# Mutations at the interface between a nanobody and AdcR

The target was the transcriptional repressor AdcR from *Actinoalloteichus*.

Target sequence: MHDETDEVCAVTASMLGIEQGPVSSAIVRVARAHKLLAGSLLTRLGLYPGQEIVLMLLAESGSTSQRDLVNRLGIHPSTVTKTVQRLERAGFICRTRSSRDARVMLVELTEAGSGLLDRLHGVWAELEEQTVAGLSGAERAELLSLLERLERSISTAPAARPSVARSG

Starting nanobody, numbered sequentially along the chain: QVQLQESGGGLVQPGGSLRLSCAASGSTFRIHNMGWYRQVPGKERELVATISGSGSTIFADSARGRFTISRGNAKNTVYLQMNNLKPEDTAVYYCWSQLPLYVGGPTWGQGTQVTVSS

All structures and binding effects described here were predicted by computation, and none was measured.

## CDR3 and position 27 of CDR1

The first variant combined Leu101Ser and Tyr102His in the nanobody's CDR3 and was predicted to weaken binding. Leu101 had rested against target Trp124, whereas Tyr102 had no stable partner. The variant could not be placed reliably. Losing a nonpolar contact with the tryptophan was a plausible cause, although the two mutations were not separated.

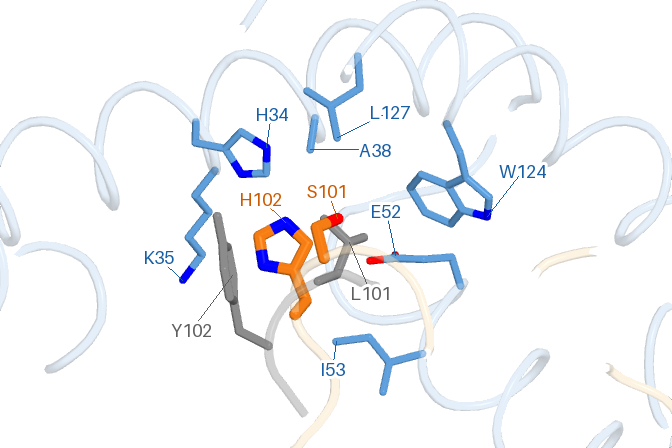
Leu101Ser and Tyr102His near target Ile53, Trp124 and Leu127, with old side chains in gray, new ones in orange and target residues in blue. Throughout, dashed lines are the polar contacts of just the one model drawn; the text goes by what most predictions agree on, which may be fewer bonds.

Val103Leu, also in CDR3, was disfavored by the calculation. The valine had only grazed target Ile53, and the longer leucine gave no dependable binding geometry, so the contacts left the loss unexplained.

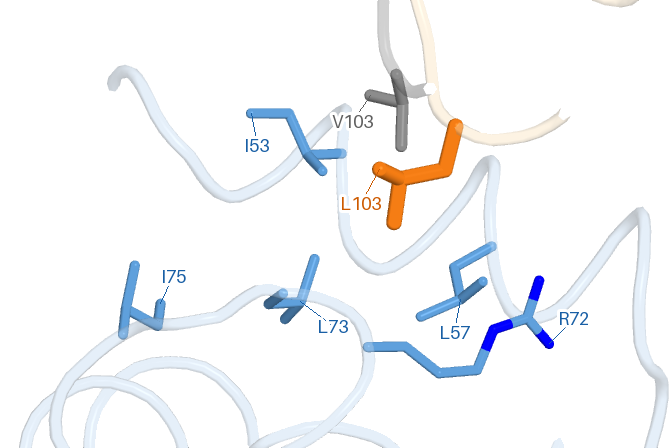
Val103Leu near target Ile53, Leu57 and Leu73.

With Tyr102Arg and Gly105Lys in the same loop, the modelled interaction got weaker. Tyr102 had lacked a consistent contact, and Gly105 had just reached target Glu151. A lysine might in principle pair with that glutamate, but no reliable complex emerged to support this.

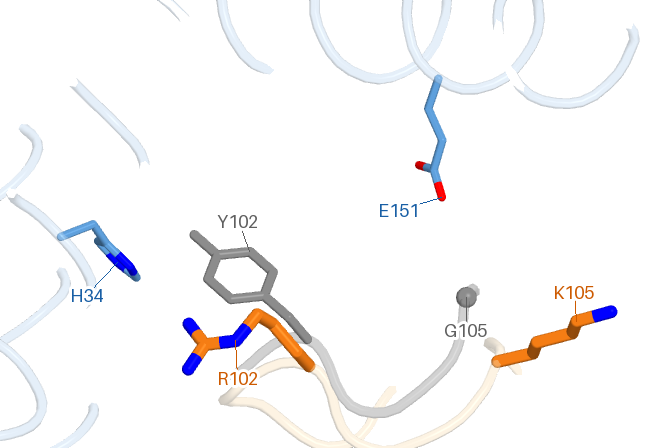
Tyr102Arg and Gly105Lys with target His34 and Glu151.

Ser27Tyr in CDR1, together with Tyr102Leu, was computed to be unfavorable. Ser27 had hydrogen-bonded to the backbone of target Ala59 and Glu60, an arrangement that a bulky ring might disrupt. The variant's placement was uncertain, however, and either mutation could have been responsible.

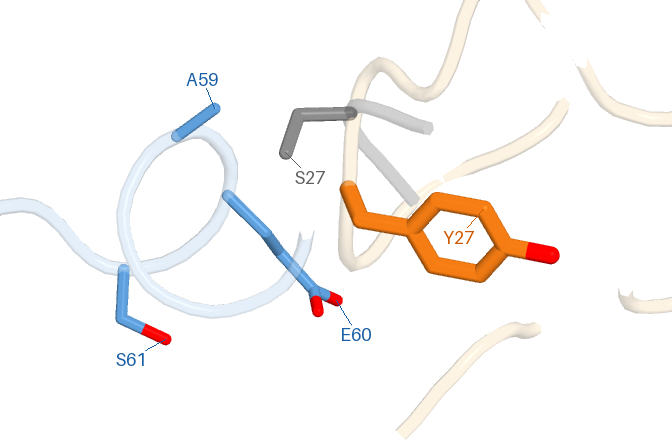
Ser27Tyr beside target Ala59, Glu60 and Ser61.

Gly105Met was predicted to be harmful, leaving the starting nanobody as the running best. The glycine's marginal contact with target Glu151 explained little, and the variant had no well-defined bound position. The loop may have needed glycine's flexibility or small size.

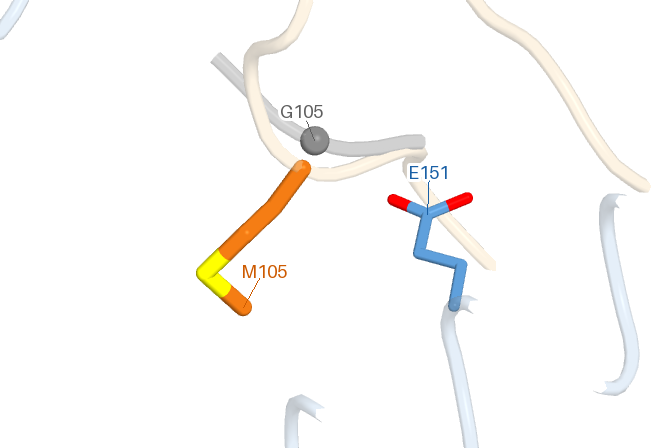
Gly105Met near target Glu151, with the variant superimposed on the earlier design's pose.

## CDR2, CDR3 and the surface around target Trp124

Ser54Tyr in CDR2 and Val103Pro in CDR3 were together predicted to strengthen binding. Where Ser54 had only brushed target Ala125, the tyrosine lay against both Trp124 and Ala125. Pro103 made no lasting contact, and framework Arg64 gained a hydrogen bond to the backbone of target Gly137. The ring's coverage of a nonpolar helical surface suggested an explanation, although proline might also have helped by stiffening CDR3. Both mutations entered the running best.

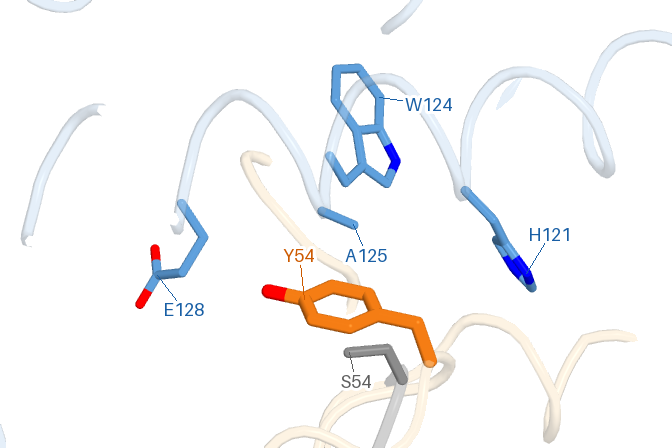
Ser54Tyr with target His121, Trp124, Ala125 and Glu128.

Phe59Leu in CDR2 with Pro100Ile in CDR3 made the modelled interaction much weaker. Pro100 had sat against target Trp124, while Phe59 had scarcely reached target Ala141. Altered loop shape was a possible cause, but without a trustworthy complex it could not be traced to either mutation.

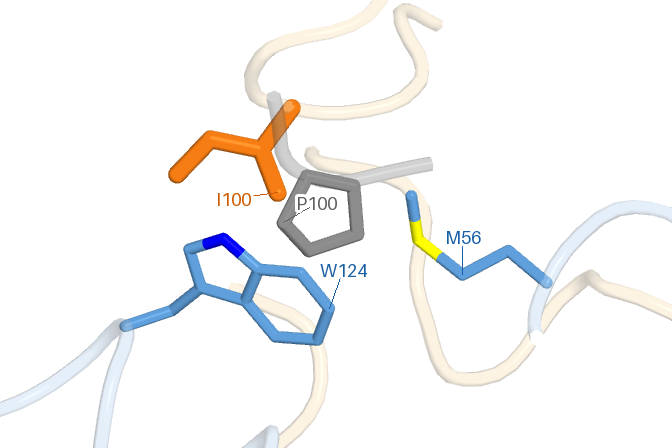
Pro100Ile near target Met56 and Trp124.

Leu99Tyr in CDR3 was predicted to weaken binding. Leucine had contacted target Met56 and Glu60, and tyrosine retained only Met56. The branched aliphatic side chain apparently fitted better than the ring, even though binder Tyr54 gained a contact with target Glu128 in the variant.

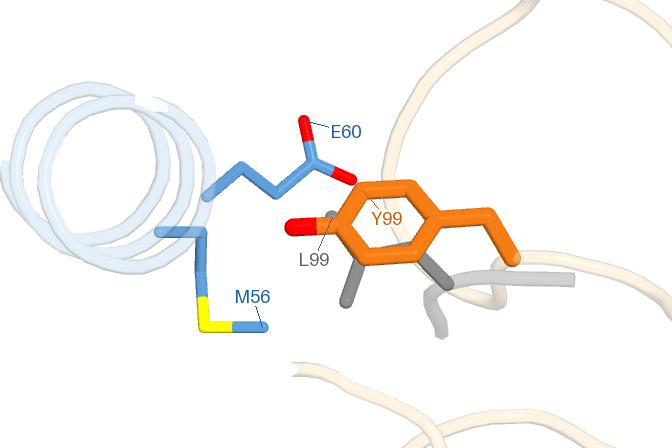
Leu99Tyr beside target Met56 and Glu60.

## CDR1 and the helices bearing target Met56 and His121

The combination of Ile31Glu in CDR1 and Tyr54Leu was strongly disfavored by the calculation. Ile31 had lain against target Met56 and His121, and Tyr54 against Trp124 and Ala125. No convincing bound arrangement remained. Placing a carboxylate on a largely nonpolar surface and removing an aromatic ring could each have contributed.

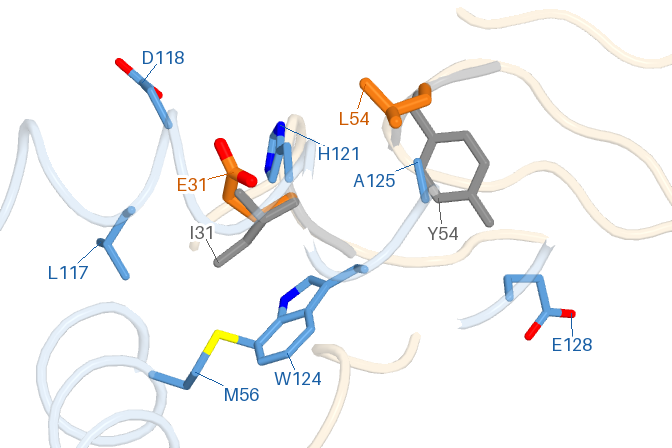
Ile31Glu and Tyr54Leu, superimposed on the earlier design's pose, with target Met56, His121, Trp124 and Ala125.

Ser27Asp was computed to be unfavorable. The serine's hydrogen bond to the backbone of target Ala59 disappeared, and aspartate found no stable partner. Its charged side chain cannot donate such a bond and may also have been repelled by target Glu60.

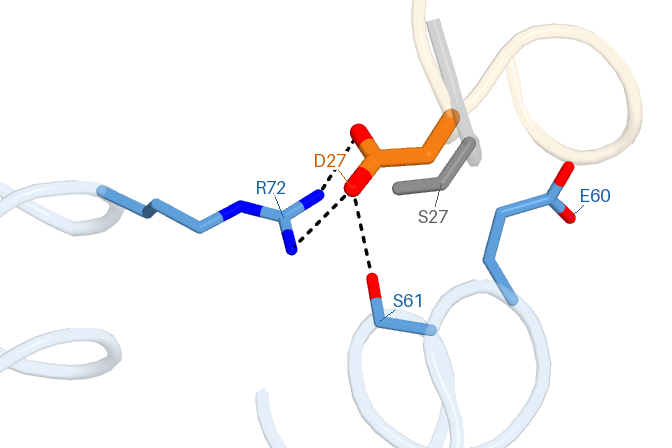
Ser27Asp near target Glu60, Ser61 and Arg72, with the old binder superimposed on the new pose.

With Ile31Phe, the modelled interaction got stronger. The side chain's contacts shifted from target Met56 and His121 to Leu117 and Trp124, suggesting that a larger, aromatic group suited this hydrophobic patch. The gain came although binder Arg64 lost its contacts with target Gly137 and Ala138. This variant became the running best.

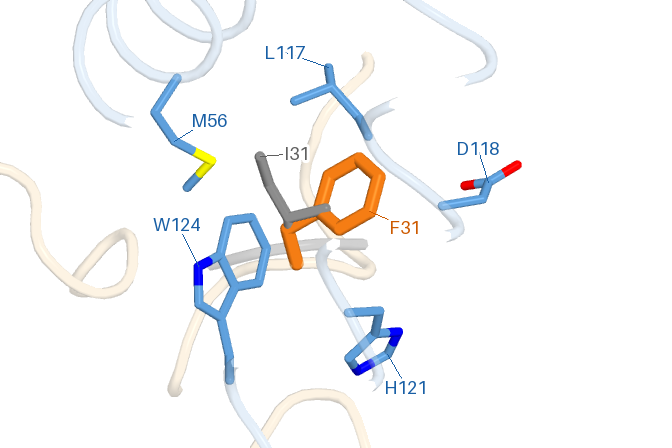
Ile31Phe among target Met56, Leu117, His121 and Trp124.

## Side chains across the three loops

Tyr102His, this time alone, was predicted to be harmless but brought no advantage and was not retained. Histidine touched target Ile53, where tyrosine had made no consistent contact, and the backbone of binder Arg30 gained a hydrogen bond to target His121. This tolerance pointed to Leu101Ser as the likelier problem in the first variant, although the background had since changed.

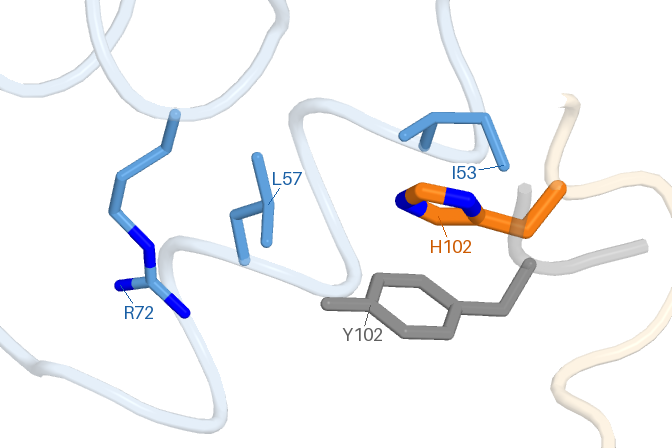
Tyr102His near target Ile53, Leu57 and Arg72.

Ile58Arg in CDR2 was predicted to weaken binding greatly. Isoleucine had rested on target Ala141, and the arginine variant could not be positioned with confidence. A long, charged side chain probably suited this small nonpolar contact poorly, particularly with target Arg140 next door.

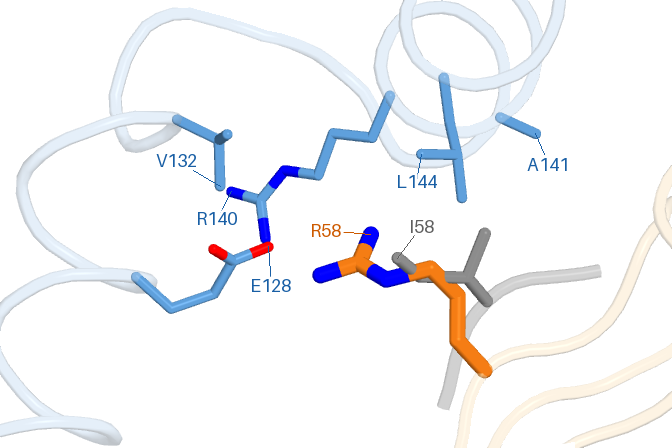
Ile58Arg with target Arg140, Ala141 and Leu144.

Phe31Arg in CDR1 was computed to be highly unfavorable. The ring had contacted target Leu117 and Trp124, and its replacement left no reliable complex. Together with the earlier glutamate variant, this suggested that the site preferred a hydrophobic group to a charge of either sign.

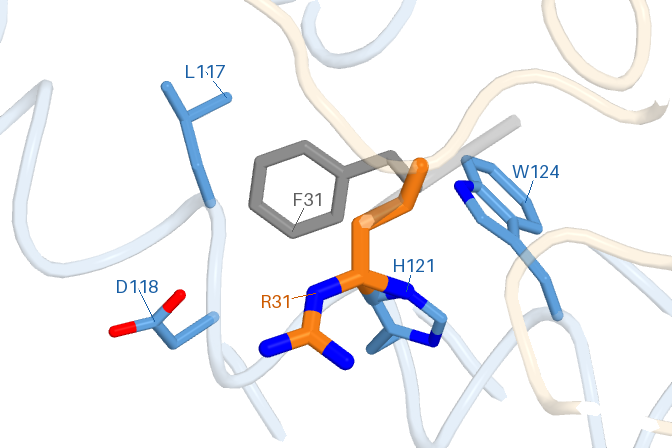
Phe31Arg near target Leu117, Asp118, His121 and Trp124.

## CDR1 beside target Glu60

Ser27Lys was predicted to be helpful and was carried into the running best. By this stage Ser27 no longer held a stable contact, whereas Lys27 hydrogen-bonded through its backbone to target Glu60. Binder Thr28 gained backbone and side-chain hydrogen bonds to the same glutamate, and the backbone of binder Arg30 bonded to target His121. Lysine formed no salt bridge here, so the benefit may have come from better seating of CDR1, perhaps aided by general charge attraction.

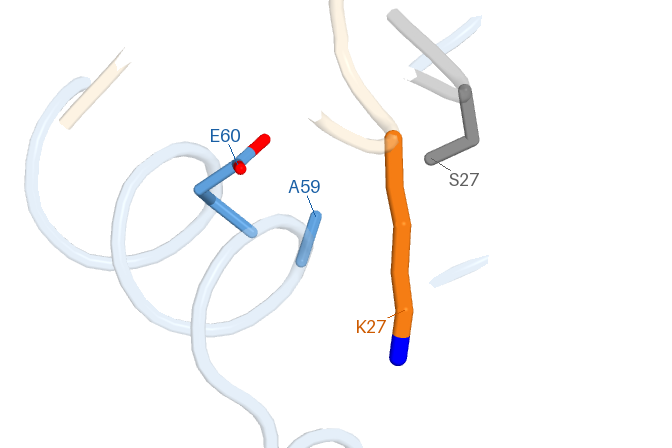
Ser27Lys beside target Ala59 and Glu60.

Thr28Lys with Pro100Tyr left predicted binding about the same, and neither was kept. Lys28 held target Glu60 through packing and a bond between backbones, but lacked threonine's side-chain hydrogen bond and its contacts with Met56 and Ala59. Tyr100 stayed against target Trp124 and added a hydrogen bond to Glu128. Elsewhere in the binder, Lys27 exchanged its backbone bond for a salt bridge with Glu60 and Arg30 reached target Leu117, while Leu99 and Leu101 lost target Met56 and Leu127, respectively. Gains and losses appeared to cancel.

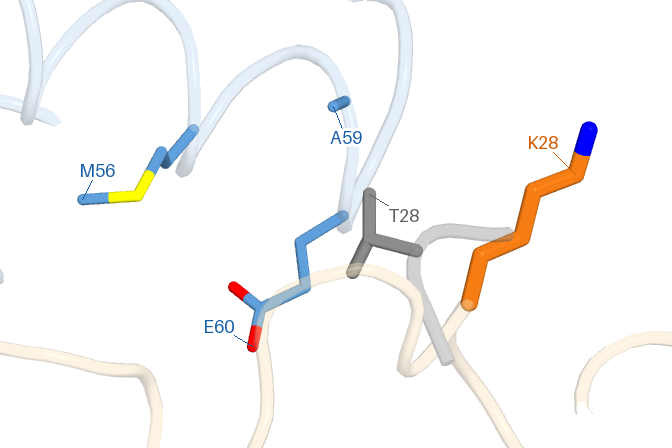
Thr28Lys with target Met56, Ala59 and Glu60.

## CDR2 and the aromatic contacts

Thr50Pro in CDR2 made the modelled interaction much weaker. Proline lay against target Leu144, which threonine had only skimmed, but binder Leu47 lost target Ala141 and binder Leu101 lost target Trp124. Proline restricts the backbone and lacks an amide hydrogen, so it may have distorted the strand supporting the binding face.

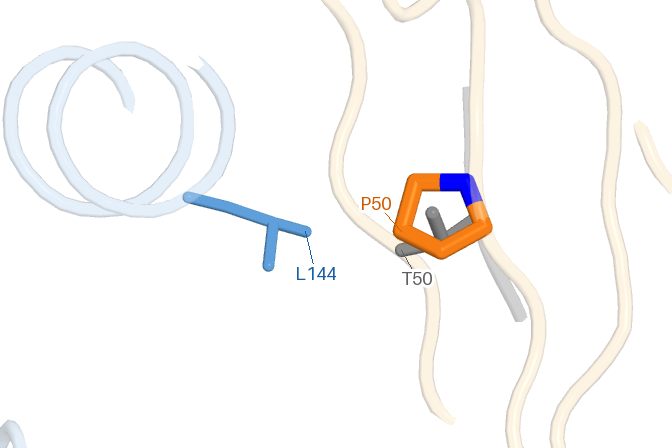
Thr50Pro beside target Leu144.

Phe31Arg combined with Tyr54Ser was strongly disfavored by the calculation. In the running best, Phe31 contacted target Met56, Leu117, His121 and Trp124, of which arginine kept only Leu117. Ser54 merely grazed target His121 and Ala125, giving up tyrosine's packing on Trp124 and Ala125. Binder Lys27 also lost its bond to Glu60, and Thr28 its contacts with Met56 and Ala59, suggesting that replacing both rings loosened CDR1 more widely.

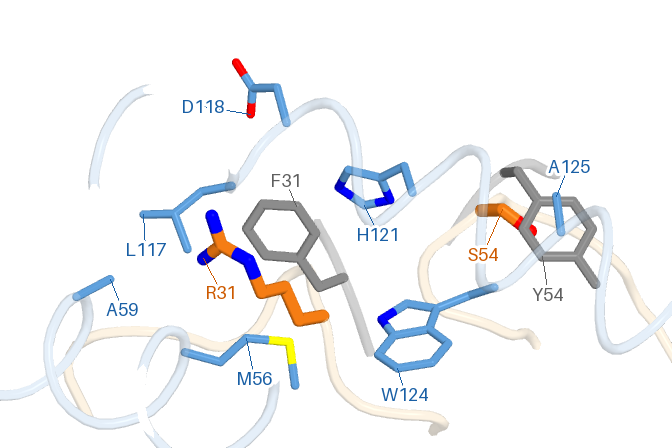
Phe31Arg and Tyr54Ser with target Met56, Leu117, His121, Trp124 and Ala125.

## The interface as a whole

The best design overall carried Ser27Lys, Ile31Phe, Ser54Tyr and Val103Pro. It was predicted to bind much more strongly than the starting nanobody, and its interface was modelled with moderate confidence.

Final sequence: QVQLQESGGGLVQPGGSLRLSCAASGKTFRFHNMGWYRQVPGKERELVATISGYGSTIFADSARGRFTISRGNAKNTVYLQMNNLKPEDTAVYYCWSQLPLYPGGPTWGQGTQVTVSS

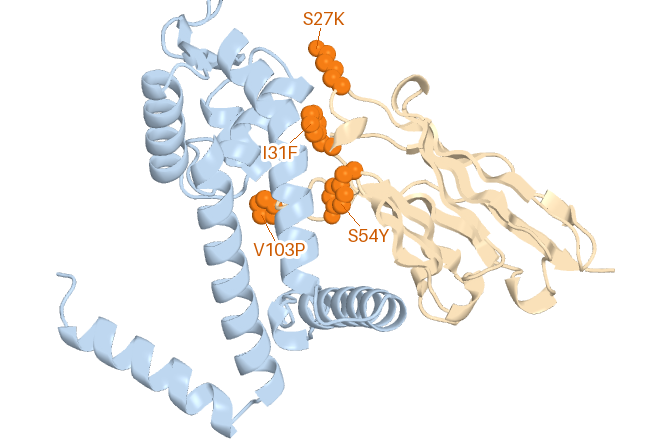
The final complex, with AdcR in pale blue, the nanobody in pale orange and side chains that differ from the start as orange spheres.

The predictions favored hydrophobic coverage of the surface around target Trp124 and Met56. On the binder, this meant phenylalanine at 31, leucine rather than tyrosine at 99, and probably an aromatic ring at 54 and a nonpolar residue at 101, although those two positions were changed only alongside others. Position 100 met Trp124 as either proline or tyrosine, and position 102 tolerated histidine.

Beside target Glu60, the calculation preferred lysine at binder position 27 to serine, and serine to aspartate, with Thr28 supplying hydrogen bonds. Binder Leu47 and Ile58 covered a second nonpolar patch formed by target Ala141 and Leu144. The final model also contained salt bridges from binder Arg30, Glu44 and Arg45 to target Asp118, Arg152 and Glu148, respectively, though no mutation tested their value.

The predictions argued against charged side chains at binder position 31, arginine at 58, proline at 50, and the larger residues tried at 103 and 105. Added contacts alone did not ensure a predicted gain, particularly when existing packing against the target's helices was lost.